# Mutating a nanobody against the manganese transport regulator

Target, the manganese transport regulator: MEADTPRIEEYLESIYKLQQIQHPVSTTRLAEHLKLSPPSVSEMVKKLANKGLINHTGKGVCLTEEGGRMAKKVVRRHRLSERLLTDILGFKWDEVHEEACRLEHAISPEMEDRIAQSLGNPKKCPHGHPIPDKDGLFVKENVRPLSELKADEKAIIVNVFEEDPKMLQYLASLGLIPDVCVRVEEVAPFGGPLLVCVSGSRYALGREVASKIKVK

Starting nanobody, numbered sequentially along its chain: QVQLVESGGGLVQAGGSLRLSCAASGFTFSNYIMRWYRQAPGKEREWVAAIVVKDDLTYYADSVKGRFTISRDNAKNTVYLQMNSLKPEDTAVYYCNVLLLSSDGPRIQYWGQGTQVTVSA

All structures and effects on binding here were computed, not measured, and reflect how a structure prediction model judged the interface.

## Round 1: Ala50Leu, Asp55His, Tyr59Ser

Mutating alanine 50 to leucine, aspartate 55 to histidine and tyrosine 59 to serine in CDR2 ranked far lower than the starting design, which remained the reference. Tyr59 had rested against target Ile88 and Leu89, while the other two only grazed the target. The variant could not be placed reliably, perhaps because serine left that hydrophobic patch uncovered.

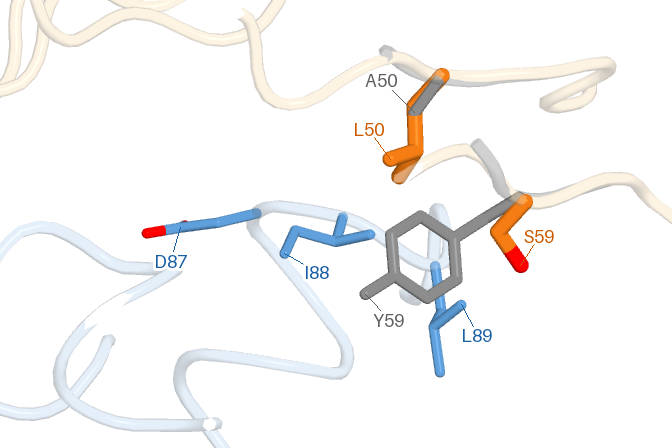
Tyrosine 59 to serine and alanine 50 to leucine, overlaid on the earlier pose, with old side chains gray, new ones orange and target Asp87, Ile88 and Leu89 blue. Here and below, any dashes link polar atoms that lie close in one sampled model; the discussion ignores those that don't recur across predictions.

## Round 2: Leu101Ile, Ser103Gln, Pro106His

In CDR3, leucine 101 to isoleucine, serine 103 to glutamine and proline 106 to histidine were together computed to be strongly unfavorable. Leu101 had contacted target Leu119, Ser103 had a backbone hydrogen bond with target Lys123, and Pro106 had met target Asp179. No trustworthy pose emerged. Losing the rigid proline may have reshaped the loop.

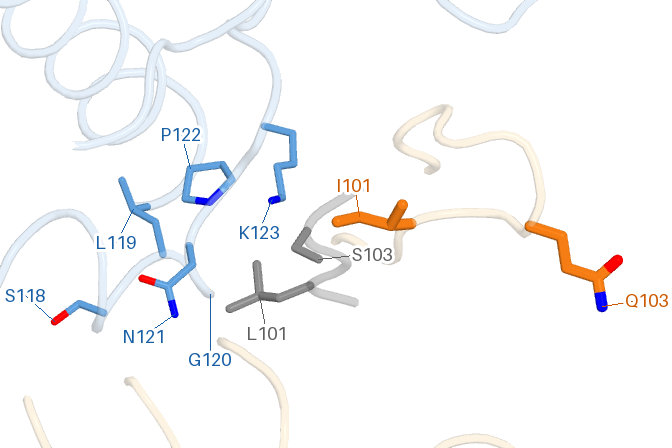
Serine 103 to glutamine and leucine 101 to isoleucine, overlaid on the earlier pose beside target Ser118 through Lys123.

## Round 3: Tyr59Trp, Leu101Asn, Arg107Val

Combining tyrosine 59 to tryptophan, leucine 101 to asparagine and arginine 107 to valine ranked far below the reference. Arg107 in CDR3 had formed a salt bridge with target Asp87 and a hydrogen bond to the target's Leu119 backbone. Valine can do neither, which could explain the uncertain pose, although two hydrophobic contacts changed as well.

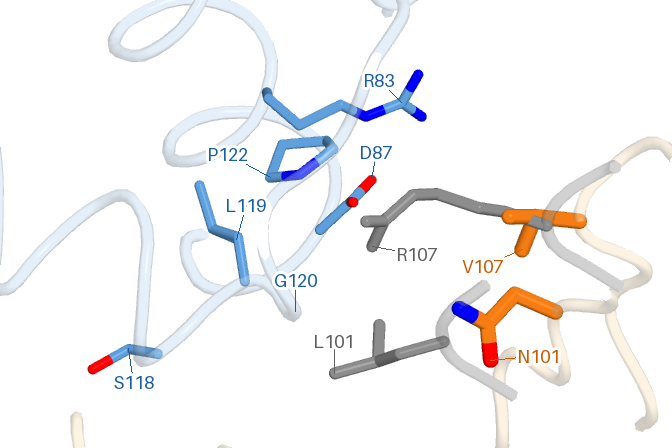
Arginine 107 to valine and leucine 101 to asparagine, overlaid on the earlier pose near target Arg83, Asp87 and Leu119.

## Round 4: Val52Gln, Asp104Tyr, Arg107His

Valine 52 to glutamine, aspartate 104 to tyrosine and arginine 107 to histidine jointly ranked much lower. Val52 had sat against target Ile88 and Ser118, and Asp104 against target Lys123. The new contacts were unreliable, but a shorter, mostly neutral histidine was probably a poor partner for target Asp87.

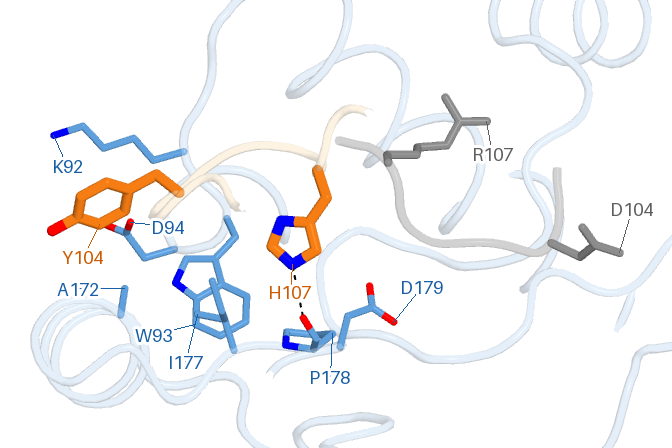
Arginine 107 to histidine and aspartate 104 to tyrosine, with target residues including Lys92, Trp93 and Asp179.

## Round 5: Tyr59Phe, Arg107Tyr

Pairing tyrosine 59 to phenylalanine with arginine 107 to tyrosine was computed to be highly unfavorable. The model found no convincing placement. Phenylalanine kept a ring suited to target Ile88 and Leu89, so the lost arginine charge was the likelier cause, though the missing hydroxyl could have mattered.

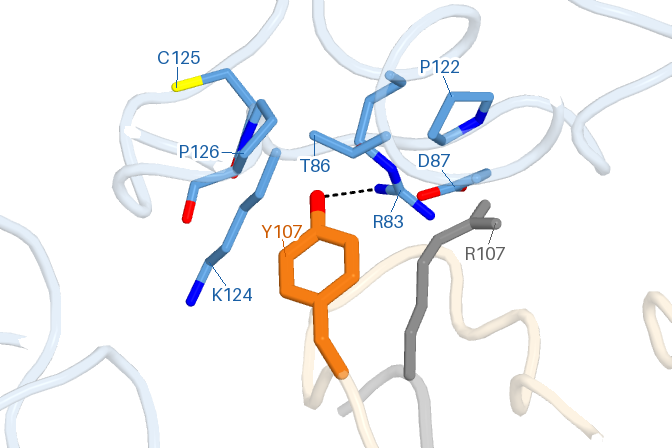
Arginine 107 to tyrosine, with target residues including Arg83, Asp87 and Pro122.

## Round 6: Asp104Glu, Gln109Ser

With aspartate 104 to glutamate and glutamine 109 to serine, the ranking hardly moved, and neither CDR3 mutation was kept. The longer Glu104 turned a simple contact with target Lys123 into a salt bridge, while position 109 had no lasting contact either way. Exposed ion pairs compete with water, so this one may have added little.

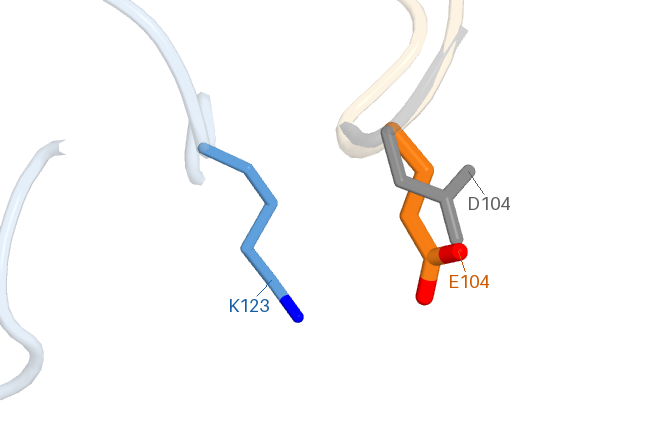
Aspartate 104 to glutamate beside target Lys123.

## Round 7: Arg35Gln, Leu99Asn

The variant carrying arginine 35 to glutamine and leucine 99 to asparagine ranked far lower. Arg35 in CDR1 had hydrogen bonded to the backbone of target Thr86 and Asp87, and Leu99 in CDR3 had leaned on that aspartate. The pose became doubtful, possibly because glutamine lacked arginine's reach and charge.

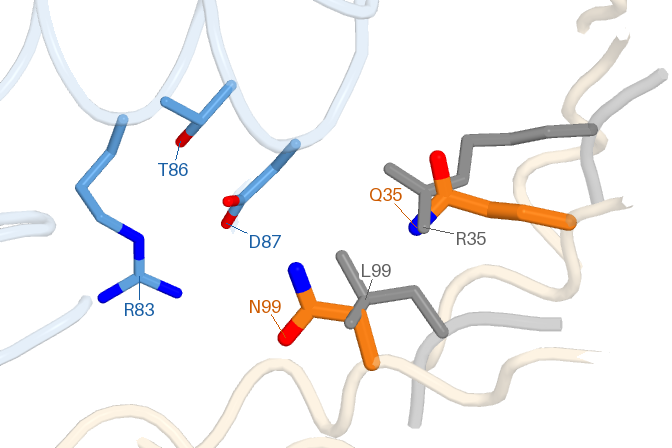
Arginine 35 to glutamine and leucine 99 to asparagine, with target Arg83, Thr86 and Asp87.

## Round 8: Arg35Lys, Ser103Glu

Arginine 35 to lysine plus serine 103 to glutamate ranked higher and became the reference. Lys35 kept the bond to the target's Asp87 backbone but lost the one to Thr86. Like serine, Glu103 touched target Asn121 and Lys123 and made the backbone hydrogen bond. Its negative charge may have suited that lysine, but the contacts alone did not explain the gain.

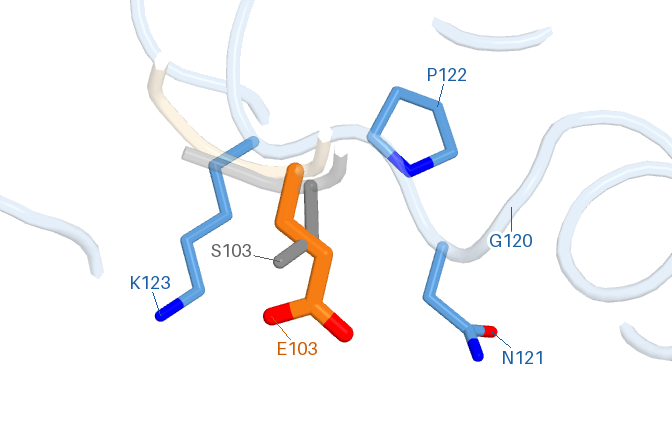
Serine 103 to glutamate alongside target Gly120 through Lys123.

## Round 9: Asp104Thr, Arg107Lys

Against the new reference, aspartate 104 to threonine with arginine 107 to lysine was computed to be very unfavorable. Even with a positive charge at 107, no dependable pose resulted. Bridging target Asp87 and Leu119 may require arginine's branched tip, although removing an acid beside target Lys123 could also have contributed.

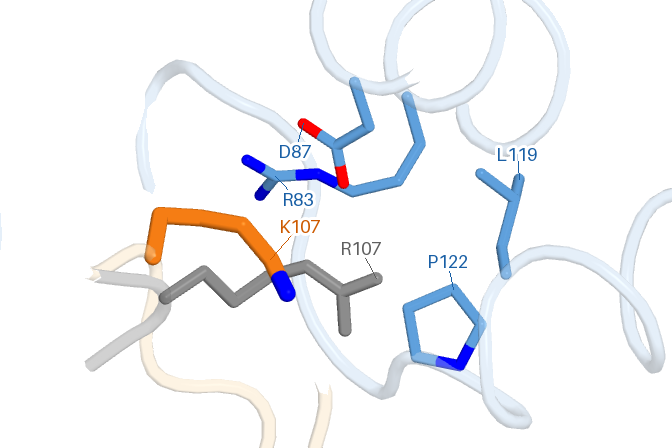
Arginine 107 to lysine, overlaid on the earlier pose among target Arg83, Asp87, Leu119 and Pro122.

## Round 10: Lys35Asn, Gly105Leu

Changing lysine 35 to asparagine and glycine 105 to leucine sent the ranking far lower. Asparagine was probably too short to reach the target's Asp87 backbone. Gly105 had only brushed target Asp179, but leucine might have strained CDR3. The pose was too uncertain to check either idea.

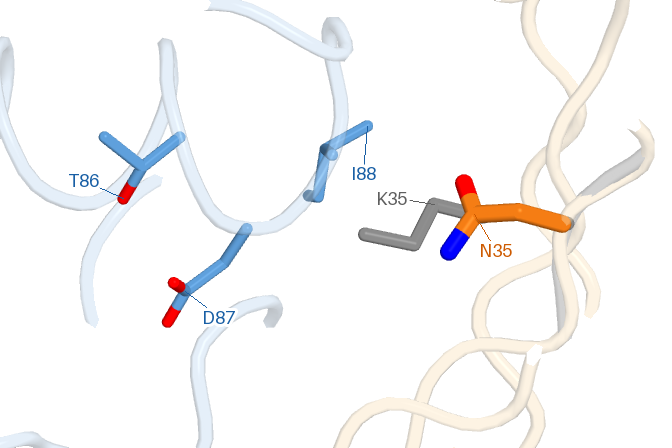
Lysine 35 to asparagine, overlaid on the earlier pose by target Thr86, Asp87 and Ile88.

## Round 11: Lys54Val, Leu101Phe

Lysine 54 to valine and leucine 101 to phenylalanine were computed to be favorable as a pair, and both entered the reference. Val54 in CDR2 lightly touched target Ser118, where lysine had made no consistent contact. Phe101 covered target Gly120 as well as Leu119. That extra coverage may have outweighed the loss of Glu103's backbone hydrogen bond with target Lys123.

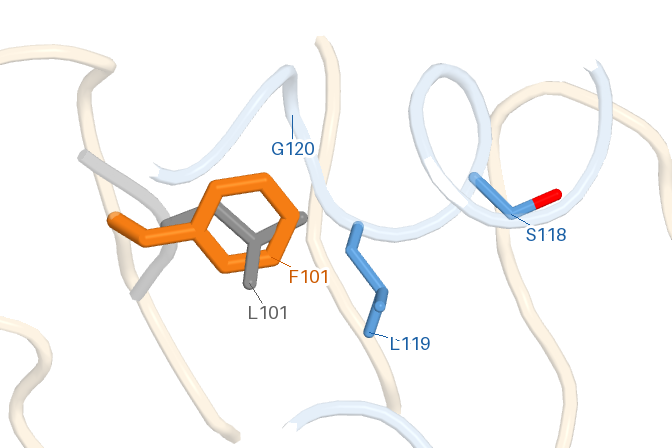
Leucine 101 to phenylalanine next to target Ser118, Leu119 and Gly120.

## Round 12: Asn31Tyr, Lys35Asn, Pro106Arg

Together, asparagine 31 to tyrosine, lysine 35 to asparagine and proline 106 to arginine ranked much lower. Asn31 in CDR1 had skimmed target Gln117, Ser118 and Gly120, and Pro106 had only just reached target Asp179. The variant had no credible pose. As in round 10, shortening residue 35 was a plausible cause, but it was not isolated.

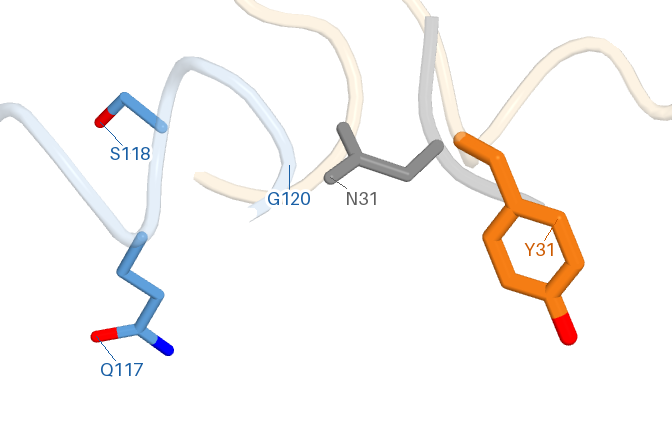
Asparagine 31 to tyrosine, overlaid on the earlier pose near target Gln117, Ser118 and Gly120.

## Round 13: Lys35Arg, Asp104Glu

Reverting lysine 35 to arginine while mutating aspartate 104 to glutamate was computed to be strongly unfavorable. Arg35 regained its bond to the target's Thr86 backbone. However, Glu104 lost aspartate's faint contact with target Lys123, and Glu103 lost the salt bridge it made to that lysine in the reference. Both new residues had been tolerated earlier, suggesting that their effect depended on the surrounding sequence.

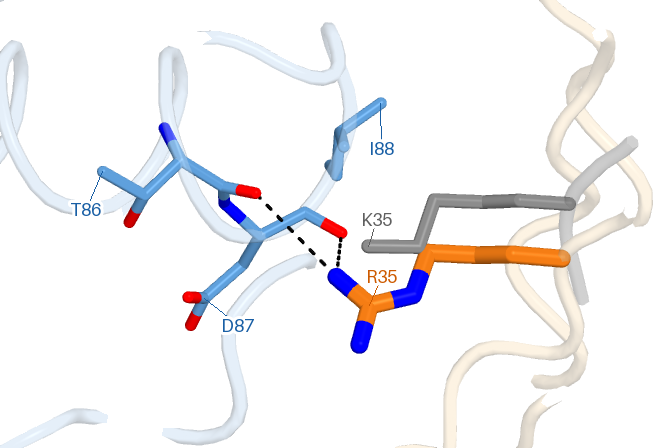
Lysine 35 to arginine beside target Thr86, Asp87 and Ile88.

## Round 14: Ile33Val, Arg107Leu

Isoleucine 33 to valine with arginine 107 to leucine ranked far below the reference. Ile33 in CDR1 had nestled against target Asp87 and Ile88. Trimming it while removing Arg107's salt bridge may have weakened two contacts with the same aspartate, and the model could not settle on a pose.

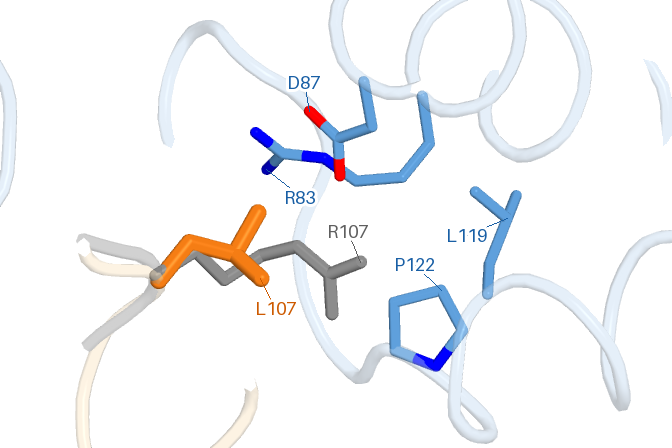
Arginine 107 to leucine, overlaid on the earlier pose with target Arg83, Asp87, Leu119 and Pro122.

## Round 15: Phe29Ser, Lys35Arg, Phe101Leu

Phenylalanine 29 to serine, lysine 35 to arginine and phenylalanine 101 to leucine ranked higher, and all were carried forward. Arg35 again bonded to the backbone of target Thr86 and Asp87, while Leu101 gave up target Gly120. At target Lys123, Glu103 traded its packing and salt bridge for the backbone hydrogen bond, and Asp104 regained close contact. Arg107 stopped pressing against the like-charged target Arg83, though it stayed nearby.

Position 29 in CDR1 had no stable target contact before or after, so any effect was presumably indirect. The contrast with round 13 suggested that CDR3's overall fit mattered more than the Glu103 salt bridge.

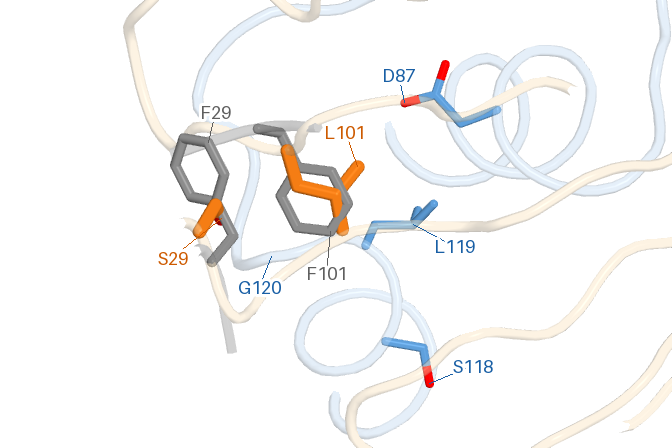
Phenylalanine 101 to leucine and phenylalanine 29 to serine, with target Asp87, Ser118, Leu119 and Gly120.

## Round 16: Ile33Tyr, Leu99Asn, Glu103Met

The set of isoleucine 33 to tyrosine, leucine 99 to asparagine and glutamate 103 to methionine was computed to be highly unfavorable. Ile33 and Leu99 had both lain against target Asp87, and Glu103 against target Asn121. Placement was unreliable, perhaps because a bulky ring and a polar amide disturbed the fit around the aspartate.

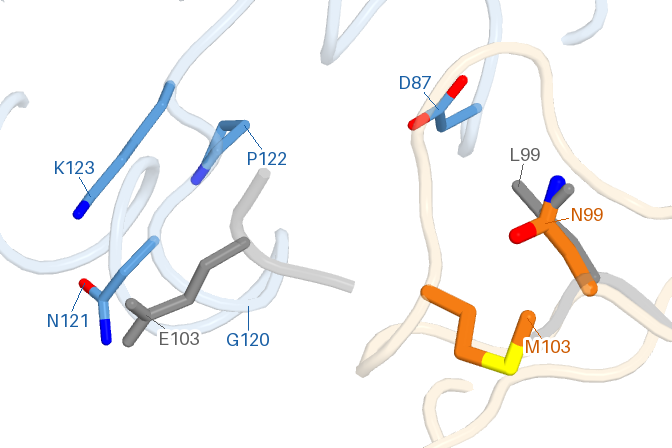
Glutamate 103 to methionine and leucine 99 to asparagine, overlaid on the earlier pose near target Asp87, Asn121 and Lys123.

## Round 17: Ile33Lys, Val52His

Mutating isoleucine 33 to lysine and valine 52 to histidine ranked far lower, leaving the reference unchanged. Both original side chains had contacted target Ile88. No reliable pose was found, consistent with charged or polar groups fitting poorly around that hydrophobic residue.

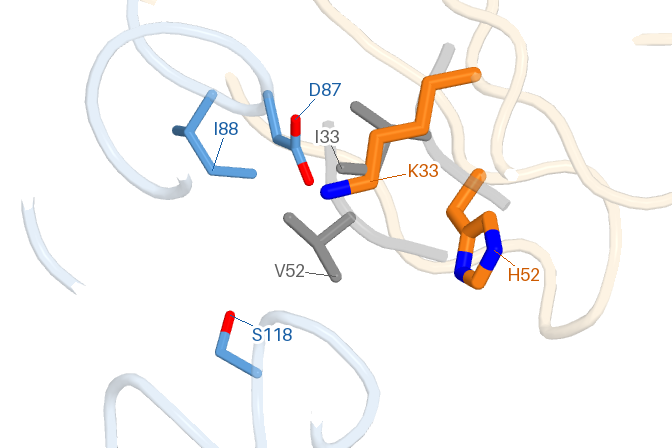
Isoleucine 33 to lysine and valine 52 to histidine, with target Asp87, Ile88 and Ser118.

## The resulting design and the target's preferences

The best design came from round 15: QVQLVESGGGLVQAGGSLRLSCAASGFTSSNYIMRWYRQAPGKEREWVAAIVVVDDLTYYADSVKGRFTISRDNAKNTVYLQMNSLKPEDTAVYYCNVLLLSEDGPRIQYWGQGTQVTVSA

It ranked far higher than the start, and its predicted interface was moderately confident. The net mutations were phenylalanine 29 to serine, lysine 54 to valine and serine 103 to glutamate.

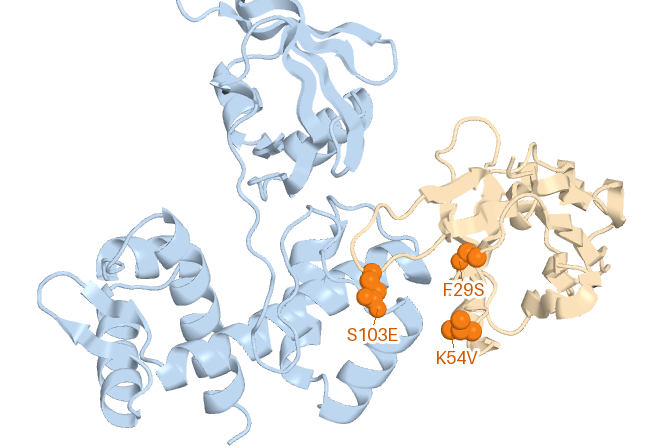
The final complex, with the target pale blue, the nanobody pale orange and side chains that differ from the start as orange spheres.

The predictions favored long, positive hydrogen bond donors around target Asp87: arginine at binder position 107, and arginine or lysine at 35, depending on context. They also favored hydrophobic cover over target Asp87 through Leu89, supplied by binder Ile33, Trp47, Ala50, Val52, Tyr59 and Leu99. In the final model, binder Glu44 also paired with target Lys92, and binder Asp55 hydrogen bonded to target Ser118.

Along target Leu119 through Lys123, the preferred binders had leucine or phenylalanine at 101, glutamate at 103 and aspartate at 104. The predictions argued against replacing Arg107, putting neutral amides at 35, adding polar groups to the hydrophobic cover, or placing bulky residues at 105 and 106. Since every round combined mutations, these preferences for individual positions remain inferences.